Reading the interface of a minibinder against YhcF

The starting design is a 69-residue minibinder that lays two helices and a short strand against YhcF, a GntR-family DNA-binding transcriptional regulator from Clostridia. Its strand pairs with the target's N-terminal strand, its first helix rests on neighboring loops, and its second helix crosses a largely helical surface. All structures and binding effects here are computed rather than measured, and may be mistaken.

Target sequence: MLVTIDFNSEEAIYIQLCNQIIIGIATAQIREGDNLPSVRELADNIGINMHTVNKAYGILRQEGYLKLDRRKGAVIAVEVDKYNALTELMSEMQVILAKAVCRNISKNEVYELVDKVFEQYSCQERKGGTE

Starting binder sequence: PRPGESYEEMLARSDAEDRPALARRQEAQGNRVSPKNSRLTVEMPAALGASEEDWQYFLAMDREFDASA

Modelled complex:
């Protein structure tokens, strides 16, 4: 899996890491049960502070995308609580969609964007489901 | 972490230190750093498993994360 850091972005580097790991799970570049590299291994590979990677892993653990394993380290484990996930999604979408409405983006234009984004995930994820 | 530095201050310092280090790494790879070329891409390394030292570091930093939340 490739990791891209925009070192001129206003977004904190640890947030950029979190988002790319979540997208990597959604696109099946990393999967349930996979080991993430240790904080030291990833920090050394990218060339950033261990504190930055540790913060990213802490957020991912708190949000239910990884678990700590004494022998394996950080392991991808997605917490399945669909009701809470939908509630959080609705809350986040409220502001995203309000911004879209302010820019005169129509409901149908939003639906087209949603379709395009899900095509990136669904097409890559259907390896076992279409056999 | 530094004496008298909060967890949040440590993160802000780490972020501030990381950015020029990444820019230097991109330049060292022969790429020009500019507003439209401010991205460094690397492949995630293979996971080698946690050493005892790495595990203890992770636990210690995770406690500081939880305390700051």
């Amino acid at each position: 899996m490739l990791v891209t850091i925009d070192f001129n972005s206003e977004e904190a580097i640890y947030i950029q890491l979190c988002n790319q790991i979540i997208i990597g799970i959604a696109t099946a570049q990393i999967r349930e049960g996979d080991n993430l590299p240790s904080v030291r291994e990833l920090a050394d590979n990218i060339g950033i502070n261990m504190h930055t990677v540790n913060k990213a892993y802490g957020i991912l653990r708190q949000e239910g995308y990884l678990k700590l394993d004494r022998r394996k380290g950080a392991v991808i484990a997605v917490e399945v609580d669909k009701y809470n996930a939908l509630t959080e999604l609705m809350s986040e979408m409220q502001v995203i969609l309000a911004k879209a409405v302010c820019r005169n983006i129509s409901k149908n234009e939003v639906y087209e964007l949603v379709d395009k984004v899900f095509e990136q995930y669904s097409c890559q994820e259907r390896k076992g489901g279409t056999e | 972490p530094r004496p008298g530095e909060s967890y949040e201050e440590m993160l802000a310092r780490s972020d501030a230190e990381d950015r020029p280090a990444l820019a230097r790494r991109q330049e060292a790879q022969g790429n020009r750093v500019s507003p439209k070329n401010s991205r460094l891409t690397v492949e995630m390394p293979a996971a080698l498993g946690a050493s005892e030292e790495d595990w203890q570091y992770f636990l210690a930093m995770d406690r500081e994360f939880d305390a700051s939340a």

Each step makes one or more swaps in the incumbent, the best binder so far.

Can you tell whether D15I+A23K improves or worsens binding? It is predicted to worsen it, so the starting design stays. In the first helix, binder D15 hydrogen-bonds to the backbone of target I13; isoleucine cannot, and leans on target Y14 instead. Binder position 23 touches target F7 as either alanine or lysine. The lost hydrogen bond is the likelier cause, though the swaps come together.

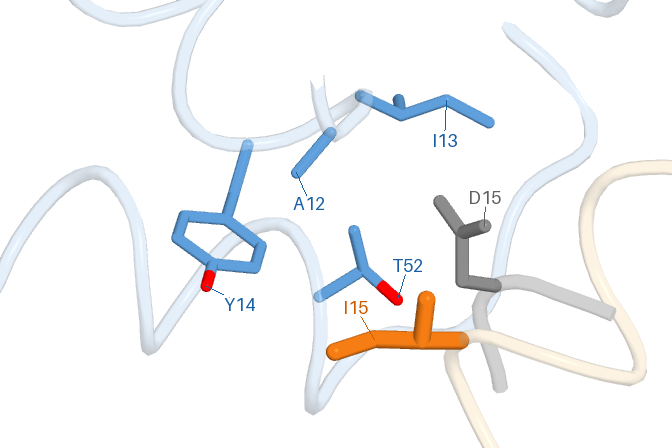
D15I is shown near target A12, I13, Y14 and T52, with the old side chain gray, the new one orange and target residues blue. Here and below, any dashes link polar atoms that lie close in one sampled model; some don't hold up in repeat predictions, and the text doesn't count them.

Does T41S undermine what the incumbent does well? No, predicted binding keeps pace, and the swap is left behind. On the binder's strand, serine touches target L2 and hydrogen-bonds to target T4 just as threonine does. Both carry a hydroxyl, and threonine's extra methyl group appears dispensable.

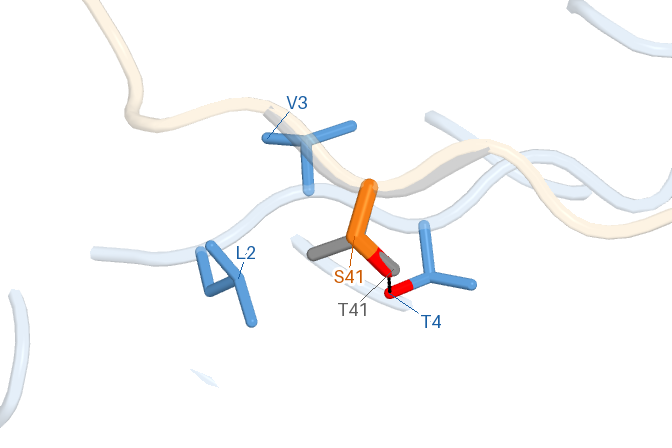
T41S is shown beside target L2, V3 and T4.

Would you expect Q26F to bind less well than the incumbent? No, better binding is predicted, and this variant takes over. Glutamine in the first helix already lies against target F7, but phenylalanine offers that ring an aromatic, nonpolar partner, probably a better match. Binder L40 also comes into contact with target F7.

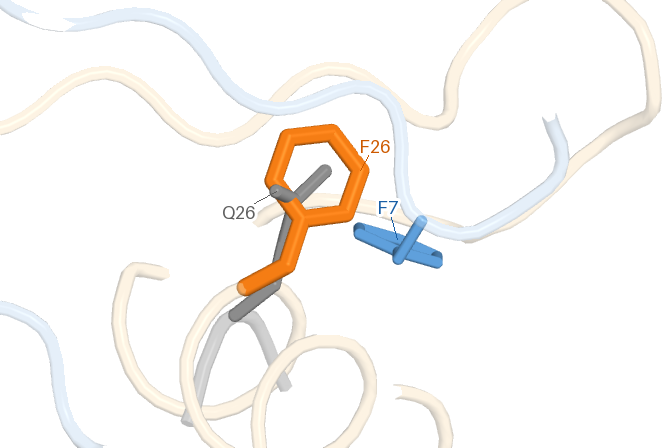
Q26F is shown with target F7.

Does R19L strengthen or weaken binding? It weakens it in the prediction, so arginine stays. From the first helix, binder R19 hydrogen-bonds to the backbone of target F7, S9 and E11 while resting against F7 and I13. Leucine preserves the nonpolar contacts but has no side-chain donors, which suggests that the bonds to this loop matter.

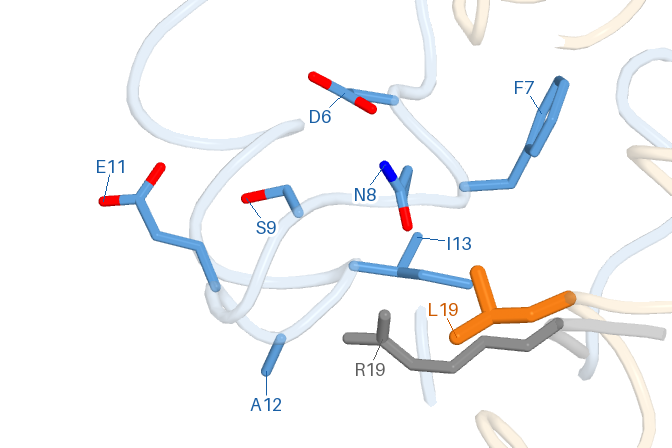
R19L is shown by the target stretch from D6 to I13.

Does A23K+R39E undercut the incumbent? No, modelled binding holds level, though neither swap is kept. Binder K23 meets target F7 as alanine does. On the strand, binder E39 retains arginine's contacts with target T4 and D6, and placing its negative charge near D6 brings no evident net cost. The tolerance of lysine here also points toward D15I as the earlier liability.

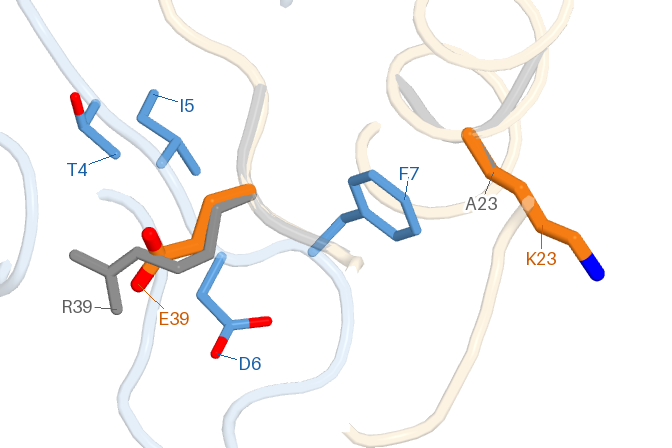
R39E and A23K are shown with target T4, I5, D6 and F7.

Would you anticipate weaker binding from R19M? Yes, weaker binding is predicted, and the incumbent stands. Methionine is flexible and still reaches target F7 and I13, yet it too gives up the hydrogen bonds to the loop's backbone. With two hydrophobic replacements falling short, arginine's polar tip looks like the valuable part.

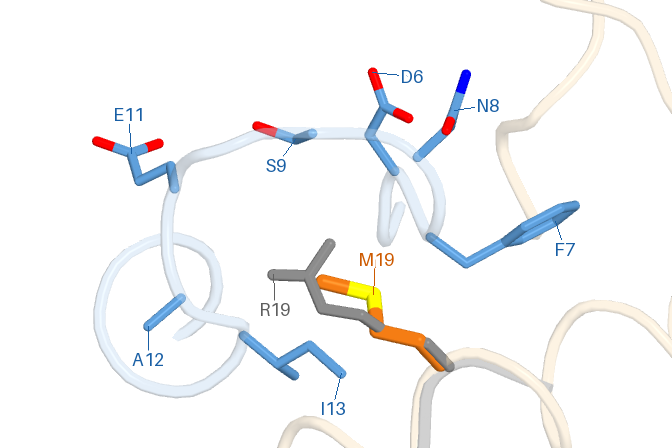
R19M is shown among target residues including F7, S9, E11 and I13.

Can you tell whether Y57D+D62V helps or harms binding? It is predicted to help, and both second-helix swaps are carried forward. Binder Y57 contacts target V39, M50, H51 and N54; aspartate trades these for a salt bridge to target R40, which binder D54 relinquishes. Valine at binder position 62 replaces a salt bridge to target R61 with packing against it. Binder F58 also gains target S38, G73 and A74, so the helix may sit more snugly, but neither swap can be credited alone.

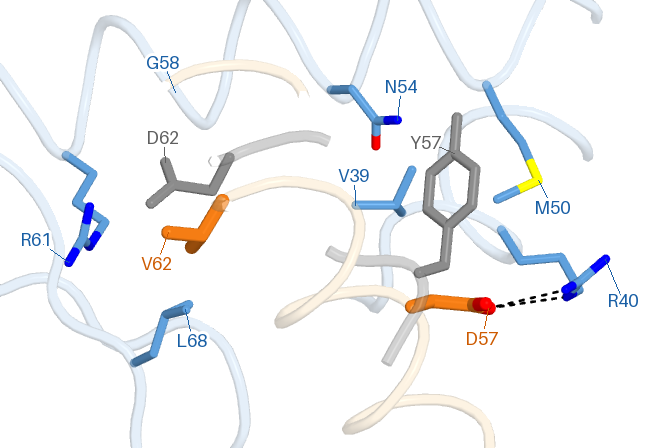
Y57D and D62V are shown with target residues including V39, R40, N54 and R61.

Does R39H+E53Y undermine the incumbent's hold? Yes, predicted binding falls sharply, and the pair is dropped. Histidine keeps the strand's contacts with target T4 and D6 and hydrogen-bonds to D6. In the second helix, binder E53 loses its salt bridge to target R40, and tyrosine finds no lasting partner. Nearby, binder A50 and E52 lose their links to target R71 and R70. Disruption of this charged patch plausibly explains the fall, although E53Y is not tested alone.

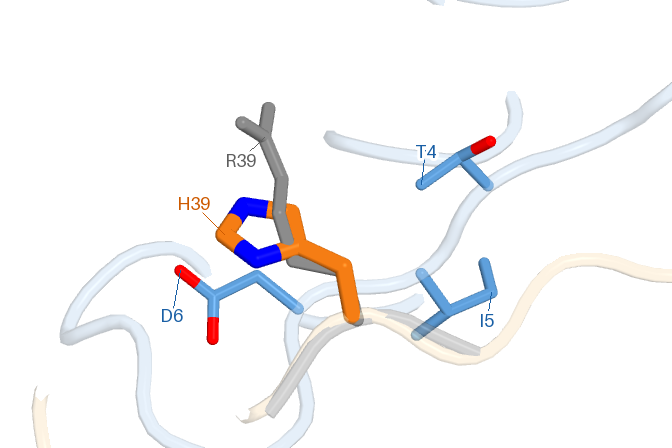
R39H is shown beside target T4, I5 and D6.

Should M61G be expected to bind less well? No, comparable binding is expected, and methionine remains. Binder M61, in the second helix, lies against target N54, Y57 and L68, whereas glycine only grazes N54. Binder D66 gains a salt bridge to target R61, but the contacts do not clearly explain why losing a whole side chain costs so little.

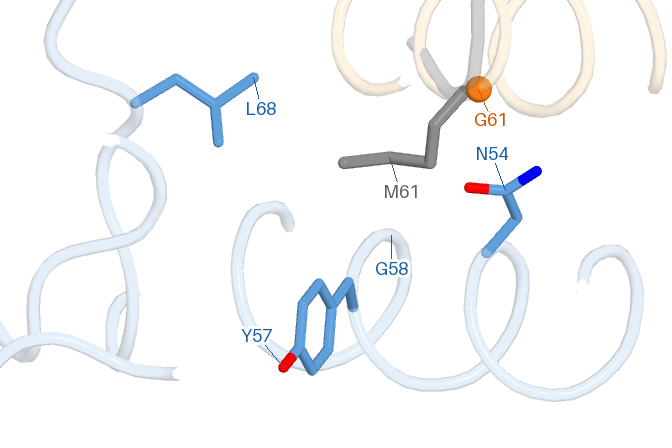
M61G is shown with target N54, Y57, G58 and L68.

Is binding better or worse with S34A+D57P? It is predicted to be worse, so neither swap stays. Binder loop position 34 only brushes target N8 in either form. Proline removes binder D57's salt bridge to target R40, and the bridge from binder E53 goes too. Lost charge pairing and proline's tendency to distort a helix are both plausible causes.

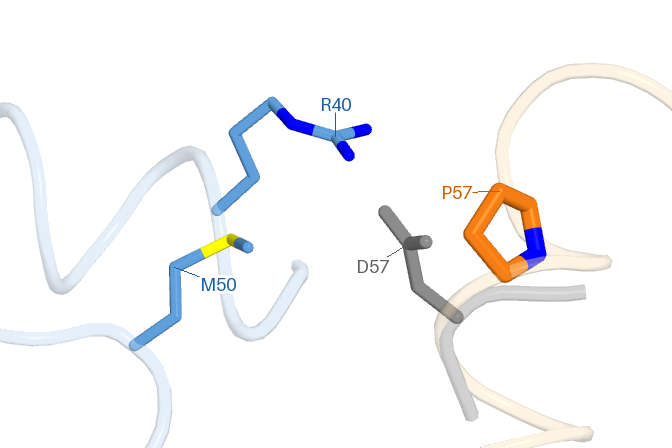
D57P is shown near target R40 and M50.

Does L40T erode what the incumbent achieves? No, it matches the incumbent's computed binding without replacing it. This binder strand position hydrogen-bonds to target I5 backbone to backbone, which threonine does too, while still touching target F7. Threonine's branched shape suits strands, which may help it stand in for leucine.

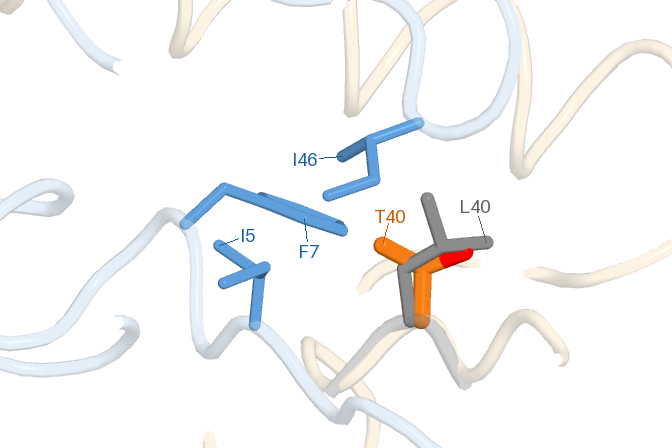
L40T is shown with target I5, F7 and I46.

Would you expect M10I+E43Y to weaken binding? No, similar binding is predicted, and the incumbent is unchanged. Isoleucine in the first helix meets target H51 as methionine does. On the strand, tyrosine keeps glutamate's contact with target L2 and adds target M1, while binder P45 loses touch with target P37 and N45. Contacts seem to be redistributed without net benefit.

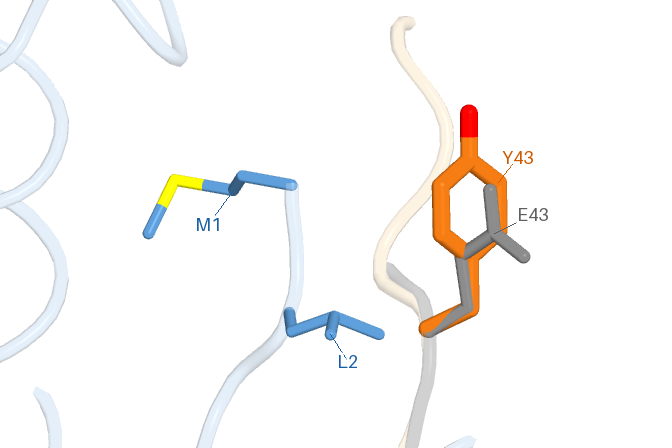
E43Y is shown beside target M1 and L2.

Can you say whether L11Y improves or worsens binding? It improves predicted binding and joins the incumbent. Leucine in the first helix rests on target K55, while tyrosine spans both K55 and target H51. A broad ring can lie against a histidine and a lysine's hydrocarbon stem, which may outweigh binder Y7 losing its contact with K55.

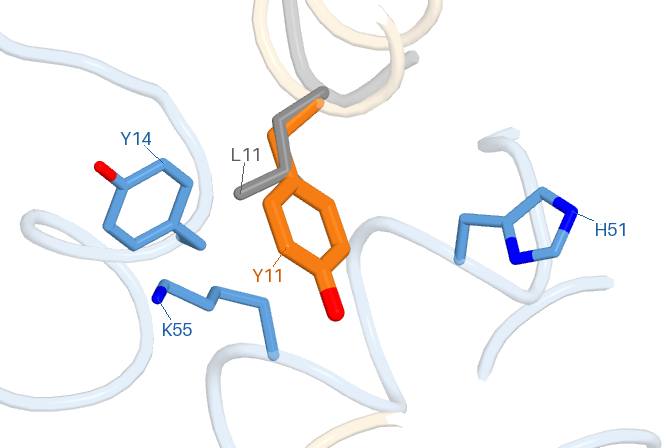
L11Y is shown with target Y14, H51 and K55.

Does E17L compromise the incumbent? No, modelled binding keeps up, though the swap is not adopted. By now binder E17, in the first helix, makes only glancing contact with target N49, and leucine has no consistent partner. The position appears too peripheral for this change of chemistry to matter.

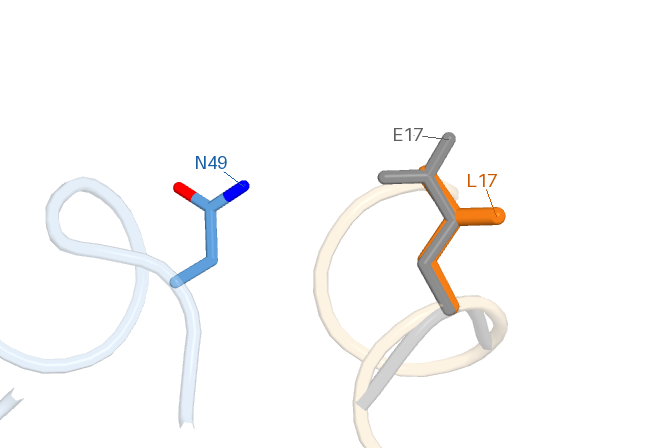
E17L is shown near target N49.

Would you anticipate poorer binding from S14Y+P45M? Yes, far poorer binding is predicted, and the pair is discarded. Binder S14 in the first helix sits against target N49, and binder P45 in the loop nestles against target P37, E41 and N45. The variant cannot be placed reliably on the target, so its contacts are unknown. Crowding by larger side chains or loss of proline's rigidity could be responsible.

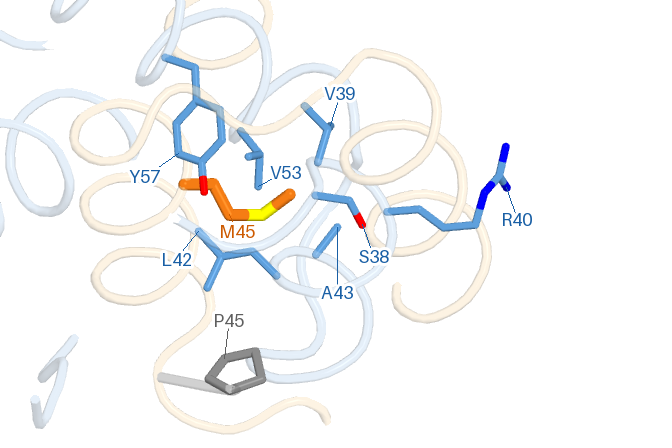
P45M is shown with the variant laid onto the earlier design's pose, near target residues including S38, V39, R40 and L42.

Does L22A+R39K improve or worsen binding? Neither; it looks neutral in the prediction, and the incumbent stays. Binder L22 in the first helix touches target I5, F7, I46 and I48, while alanine reaches only F7. Lysine on the strand stays against target T4 and D6 but lacks arginine's salt bridge to D6. The contacts leave unexplained why these losses are tolerated.

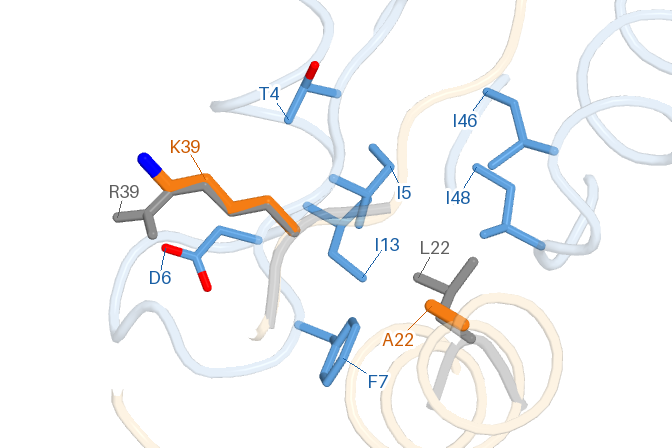
R39K and L22A are shown with target residues including T4, D6, F7, I46 and I48.

The best design overall carries L11Y+Q26F+Y57D+D62V. It is predicted to bind far better than the start, with a confidently modelled interface.

Final binder sequence: PRPGESYEEMYARSDAEDRPALARRFEAQGNRVSPKNSRLTVEMPAALGASEEDWQDFLAMVREFDASA

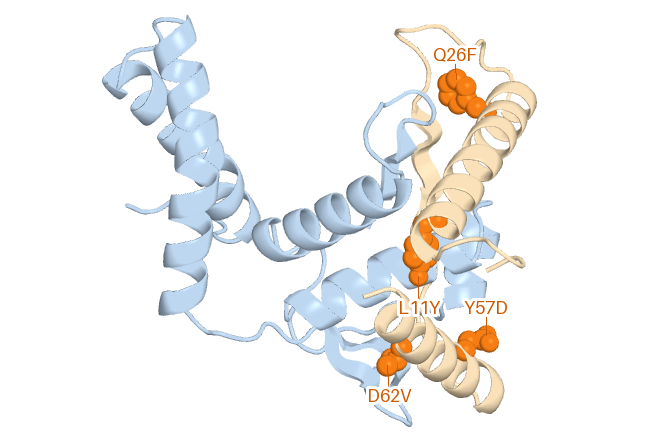
The final complex is shown with the target pale blue, the binder pale orange and side chains that differ from the start as orange spheres.

For this target, the predictions favor a binder that pairs a strand with the target's N-terminal backbone and flanks it with aromatic and polar contacts. In the first helix, they favor aromatic rings at position 26, against target F7, and position 11, against target H51 and K55. They also favor R19, and probably D15, for hydrogen bonds to the target's backbone. In the second helix, the preferred arrangement has acidic residues at 53 and 57 facing target R40, with D57 accompanied by V62 against target R61.

The predictions argue against hydrophobic replacements for binder R19 and, on the evidence of paired swaps, against isoleucine at 15, tyrosine at 53, proline at 57, or enlarging 14 and 45 together. Binder positions 17, 40, 41 and 61 each tolerate the single swap tried, so they appear to offer more freedom.